# Sequence variants of a minibinder against AseR

The target is the HTH-type transcriptional repressor AseR.

Target sequence: MEKTIIGLEQAAQTLKLLGDKTRLTILGLVKNGECCVCEFVEVLQMSQPSVSQHLRKLRDAGLVKEQRRGQWIFYSLNTAHETYPIIRQVLDQIPGQQKKLKALAEAGLRIQCD

Starting binder sequence: SEEELRRARKEAMALLVKAMKRGAPKDELYELERKFNIIRGMFDKPIEERIRRYRRLIREAKRVLAQ

Here is the predicted structure of the unmutated complex.
């Protein structure tokens, strides 16, 4: 990924968003793929309104994008966004969340697109 | 009863995933998906009503899987 220079205001806003354990977990869950809302609910053990509020904050700031596929809305990292290089570097320095997705799949609860 | 609600949601979700993997008819799968997402959003309803709705969906999913 090419290094991107962002302004101090945008950097501060991005870092404020990352200063939340739940949002870091969400970003880690989609680090290498995508998840739907129901999967976040199961993994995070939070109410859907709480999960959705975090997702809206991330989406509105451009850190994740959503895509509707049938009755499901999937979230993934917005790799085209100018903050993506910072987001990826942060995620590479903290514990991955892939074990949580693996556990979800083993329980038969992973919603997979083709 | 929160635990019962969580178990019912998980069972409904697991059956829905199973129906997806088996390639259930698209119209039946769409209805199961739609109902699951509606029920999941009923956080303003009494827990017992939410449990009943998940259990009804579980029965529907089992019928879809039995064909």
């Amino acid at each position: 990924m090419e290094k991107t220079i962002i302004g101090l205001e945008q950097a501060a806003q991005t870092l404020k968003l990352l200063g939340d354990k739940t949002r870091l977990t969400i970003l880690g869950l989609v680090k290498n793929g995508e998840c739907c809302v129901c999967e976040f609910v199961e993994v995070l053990q939070m109410s859907q309104p709480s999960v959705s509020q975090h997702l809206r904050k991330l989406r509105d700031a451009g850190l994740v994008k959503e895509q509707r596929r049938g009755q499901w809305i999937f979230y993934s990292l917005n790799t085209a966004h100018e903050t993506y290089p910072i987001i990826r570097q942060v995620l590479d320095q903290i514990p991955g969340q892939q074990k949580k997705l693996k556990a979800l799949a083993e329980a038969g609860l992973r919603i997979q697109c083709d | 009863s929160e635990e019962e609600l969580r178990r019912a949601r998980k069972e409904a979700m697991a059956l829905l995933v199973k129906a997806m993997k088996r390639g259930a008819p698209k119209d039946e799968l769409y209805e199961l998906e739609r109902k699951f997402n509606i029920i999941r959003g009923m956080f303003d309803k009494p827990i017992e009503e939410r449990i009943r709705r998940y259990r009804r969906l579980i029965r529907e999913a089992k019928r879809v899987l039995a064909q």

All structures and outcomes described here are computational predictions, not measurements.

## 1. V17I

The edit V17I, in the binder's first helix, leaves predicted affinity essentially unchanged. Val17 rests against Gly108 and Leu109 in a target loop. Isoleucine, one carbon larger, keeps these contacts and also reaches the target's Ile111, without evident benefit. The starting sequence remains the working design.

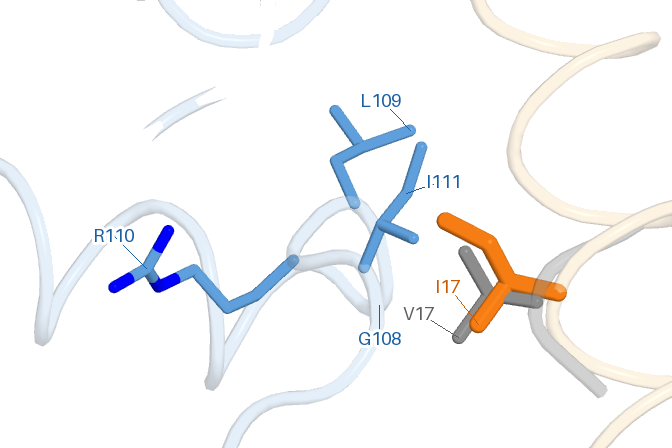
V17I beside target Gly108, Leu109 and Ile111, with the old side chain in gray, the new one in orange and target residues in blue. Dashes in these pictures mark polar contacts in a single prediction; some don't hold up in repeat predictions, and the text doesn't count them.

## 2. L16V

L16V, also in the first helix, gives a better predicted binder and enters the working design. Both leucine and the smaller, β-branched valine lie against Trp72 on a target strand, so the contacts do not explain the gain.

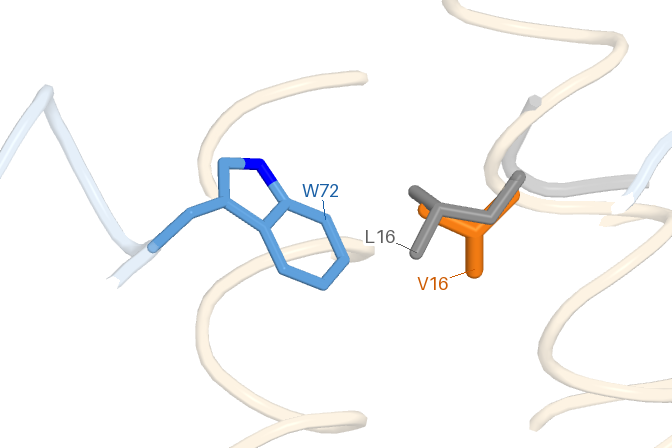
L16V next to target Trp72.

## 3. M13Y+V17K

Together, M13Y and V17K are expected to reduce affinity sharply, and neither is kept. The binder's Met13 ordinarily fits among target Cys38, Glu39, Glu42 and Leu109, with Val17 alongside, but this variant cannot be placed reliably on the target. A rigid ring replacing flexible methionine could be responsible, as could a charge beside nonpolar Leu109.

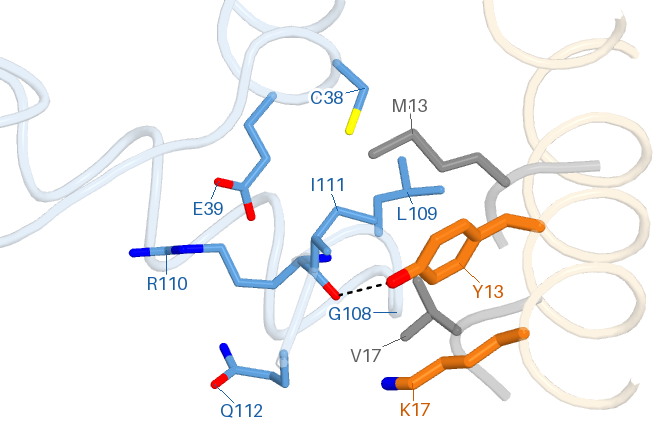
M13Y+V17K among target Cys38, Glu39 and Gly108 to Gln112.

## 4. R40F

With R40F, in the second helix, the design is more likely to bind, by the model. Arg40 touches target Cys38 and hydrogen-bonds to Gln48. Phenylalanine gives up the bond, stays against both residues and adds target Val37 and Val41, while the binder's Phe36 now meets Cys38. Covering this largely nonpolar helical surface appears to be worth more than the polar interaction. The edit is carried forward.

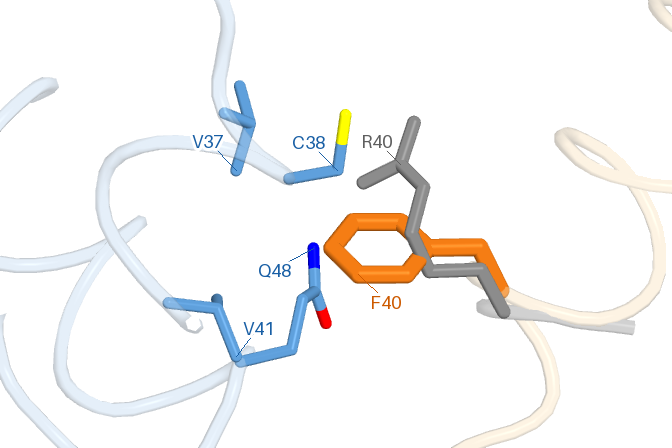
R40F with target Val37, Cys38, Val41 and Gln48.

## 5. M13Y+A14E

The first-helix variant M13Y+A14E is a much poorer predicted binder and is set aside. Tyr13 reaches target Trp72 and Ile111 and hydrogen-bonds to the Leu109 backbone, but leaves Glu39. Glu14 presses on Leu109, which alanine only grazed, and the binder's Val17 loses its hold on that loop. The new contacts may displace more useful nonpolar packing, though this variant cannot apportion the loss between its edits.

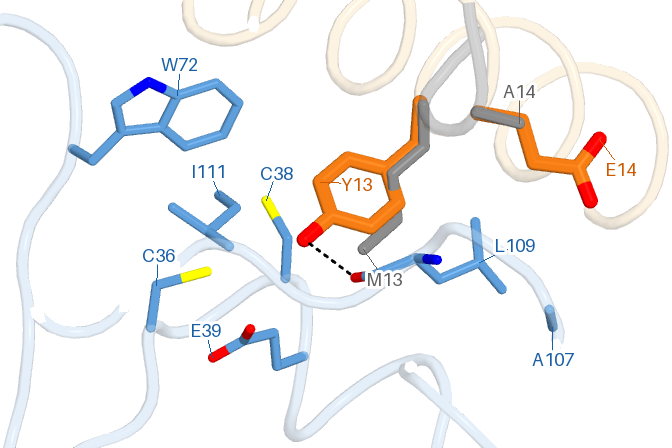
M13Y+A14E near target Cys38, Glu39, Trp72, Leu109 and Ile111.

## 6. F40W

F40W makes binding far less likely, by the model, so Phe40 stays. Whereas phenylalanine sits against target Val37, Cys38, Val41 and Gln48, the tryptophan variant has no dependable bound arrangement. Aromatic character alone seems insufficient, and the larger indole may not fit this surface.

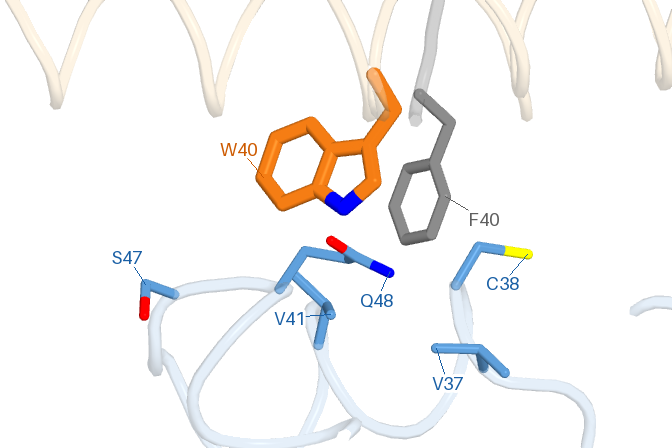
F40W, superposed on the working design's pose, with target Val37, Cys38, Val41 and Gln48.

## 7. R6N+E33W

A large loss of affinity is expected from R6N+E33W, which is not adopted. In the first helix, Arg6 only brushes target Gln45, whereas Glu33, in the second, lies against target Gln71 and hydrogen-bonds to Trp72. No trustworthy complex emerges for the variant. Replacing the more engaged glutamate with a bulky ring is the likelier cause, but the edits are not separated.

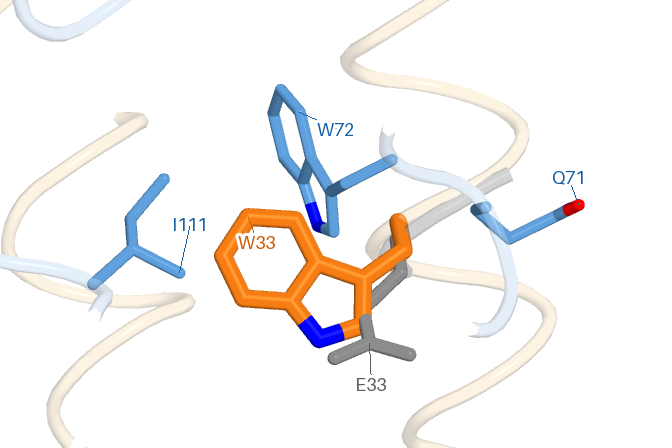
E33W beside target Gln71, Trp72 and Ile111.

## 8. V17I+F43W

The pair V17I+F43W is expected to enhance affinity, and both edits join the working design. Ile17 keeps target Leu109 and exchanges Gly108 for Ile111. Trp43, in a binder loop, covers target Gln48 and Pro49 as phenylalanine did, while the binder's Val16 parts from target Trp72. Since V17I alone was neutral, the broader ring may contribute, although that earlier comparison used a different background.

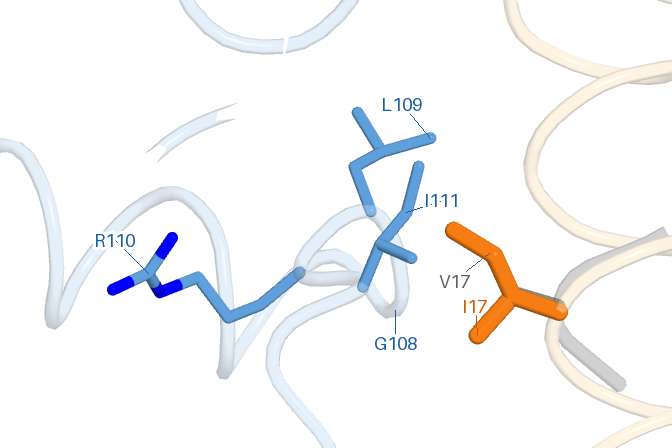
V17I against target Gly108, Leu109, Arg110 and Ile111.

## 9. E33D

E33D yields a far poorer predicted binder and is discarded. Aspartate retains the charge and the hydrogen bond to target Trp72, and adds a bond to the Gln71 backbone. Elsewhere, despite some new contacts, the binder's Tyr30 loses its hydrogen bond and packing with Gln71, and Met13 leaves target Glu42. The shorter side chain may keep its partners only by shifting the surrounding interface.

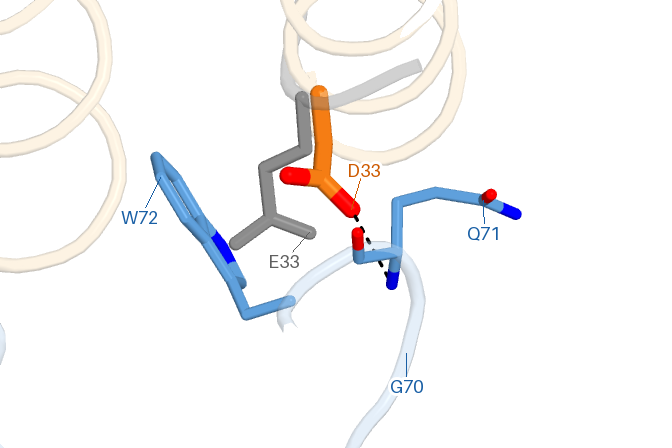
E33D with target Gly70, Gln71 and Trp72.

## 10. W43T

After W43T, the design is about as likely to bind, by the model, and the working design keeps Trp43. Small, polar threonine touches the same target residues, Gln48 and Pro49. A large ring therefore seems unnecessary here, which cautions against crediting tryptophan alone for the gain in variant 8.

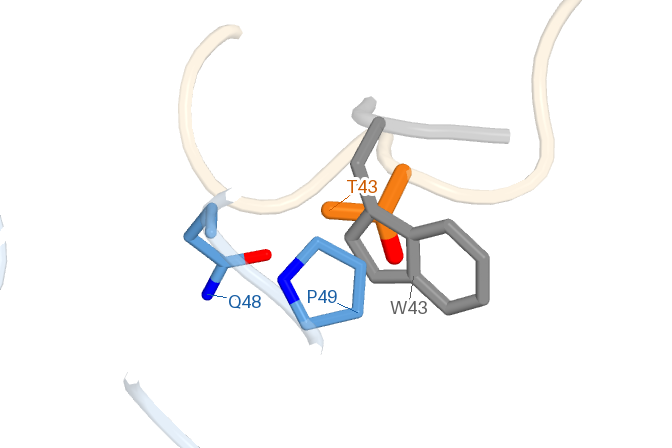
W43T next to target Gln48 and Pro49.

## 11. M13Y

On its own, M13Y is expected to reduce affinity, so Met13 is retained. Tyrosine again hydrogen-bonds to the backbone of target Leu109 and reaches Trp72, this time relinquishing Glu42. Every Tyr13 variant so far fares worse, suggesting that pliable methionine suits the space between the target's helix and loop better than a rigid ring does.

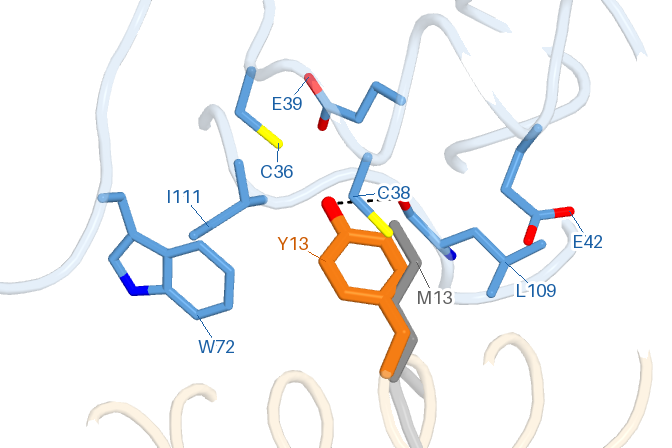
M13Y among target Cys38, Glu39, Glu42, Trp72 and Leu109.

## 12. F40R

The reversion F40R is a much poorer predicted binder and is not kept. Arginine recovers its hydrogen bond to target Gln48 but abandons Val37 and Val41. This mirrors variant 4 and strengthens the inference that nonpolar contact with these valines outweighs the bond.

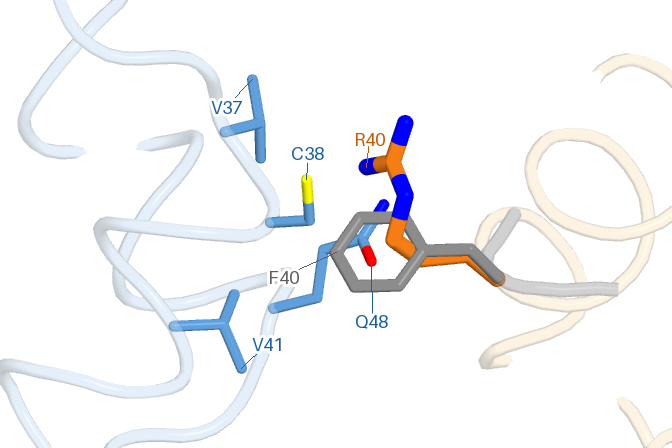
F40R facing target Val37, Cys38, Val41 and Gln48.

## 13. K10R

K10R, in the first helix, has no appreciable effect on expected affinity, and Lys10 remains. Arginine preserves the contact with target Leu109 and adds a salt bridge to Glu42. That glutamate already pairs with the binder's Arg9, which may be why another positive partner offers little.

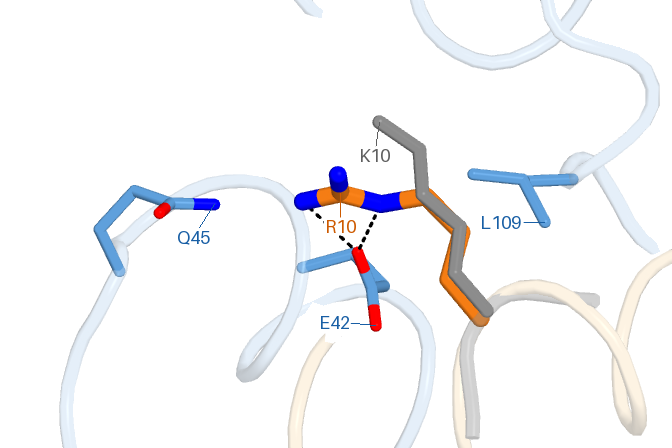
K10R near target Glu42, Gln45 and Leu109.

## 14. E33H

By the model, the E33H variant is far less likely to bind, leaving the working design unchanged. Histidine still lies against target Gln71 and Trp72 but lacks the hydrogen bond to the latter. Along the binder's second helix, Arg34, Phe36 and Asn37 lose contact with target Gln71, Cys38 and Trp72, respectively. Together with E33D, this suggests that seating the helix takes both glutamate's reach and its carboxylate.

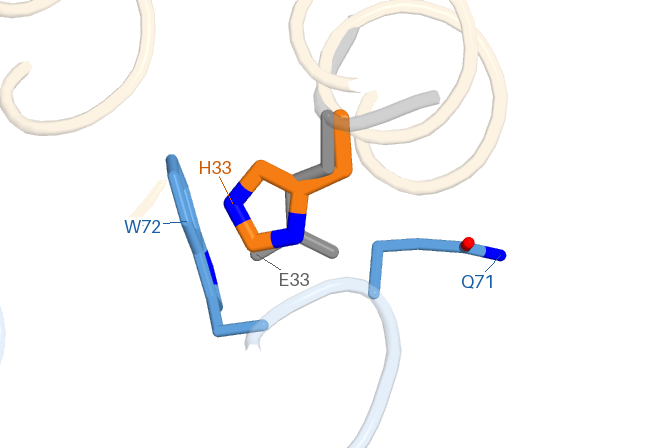
E33H beside target Gln71 and Trp72.

## 15. E33R+F40D

Combining E33R and F40D is expected to reduce affinity greatly, and both are dropped. Arg33 stays against target Gln71 and Trp72, but its side chain cannot accept a hydrogen bond as glutamate's does. Asp40 leaves the target's valines and scarcely reaches Gln48, and the binder's Tyr30 loses its bond to Gln71. Either edit could account for the result.

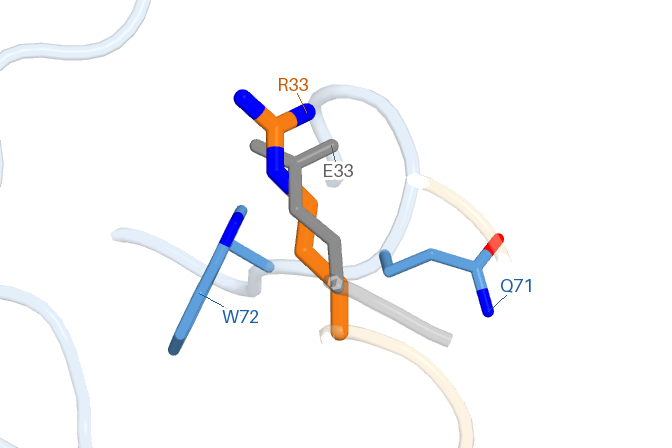
E33R with target Gln71 and Trp72.

## 16. M20Y

M20Y, in the first helix, produces a far poorer predicted binder and is rejected. Met20 spans target Trp72 and Ile111, whereas tyrosine leaves both for Gln112. The ring apparently cannot occupy the place where methionine links the target's strand and loop.

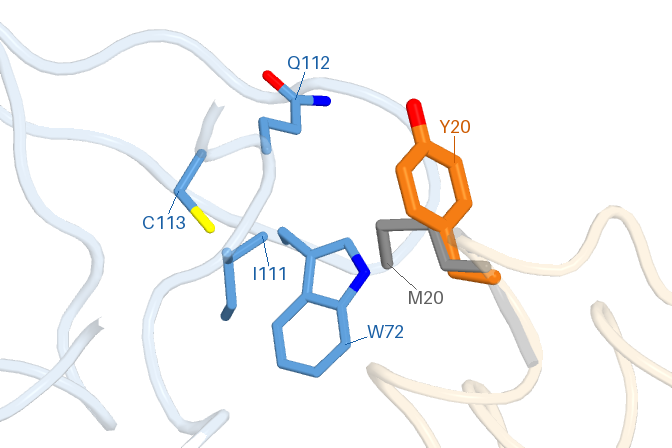
M20Y near target Trp72, Ile111, Gln112 and Cys113.

## The final design and what the predictions favor

The best design overall is variant 8, which carries L16V+V17I+R40F+F43W and is a far better predicted binder than the start, with a confidently modelled interface.

Final binder sequence: SEEELRRARKEAMALVIKAMKRGAPKDELYELERKFNIIFGMWDKPIEERIRRYRRLIREAKRVLAQ

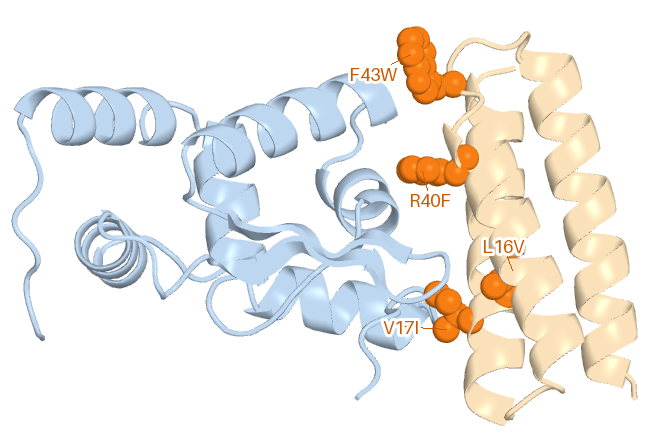
The final complex, with the target in pale blue, the binder in pale orange and side chains that differ from the start as orange spheres.

The predictions favor an interface carried by binder positions 13, 20, 33 and 40. Flexible methionines suit 13 and 20, the first lying between target Cys38 and Leu109, the second between Trp72 and Ile111. Position 33 favors glutamate, hydrogen-bonded to target Trp72 while the binder's Tyr30 and Asn37 engage Gln71. Position 40 favors phenylalanine over target Val37 and Val41.

Around this core, valine is preferred to leucine at binder position 16, and either valine or isoleucine serves at 17. Position 10 accepts lysine or arginine, and 43 accepts tryptophan or threonine.

The predictions disfavor tyrosine in place of either methionine, a shorter, aromatic or positive replacement for Glu33, and a charged or oversized residue at 40. Extra hydrogen bonds or salt bridges do not by themselves raise predicted affinity for this target, particularly when they come at the expense of existing packing.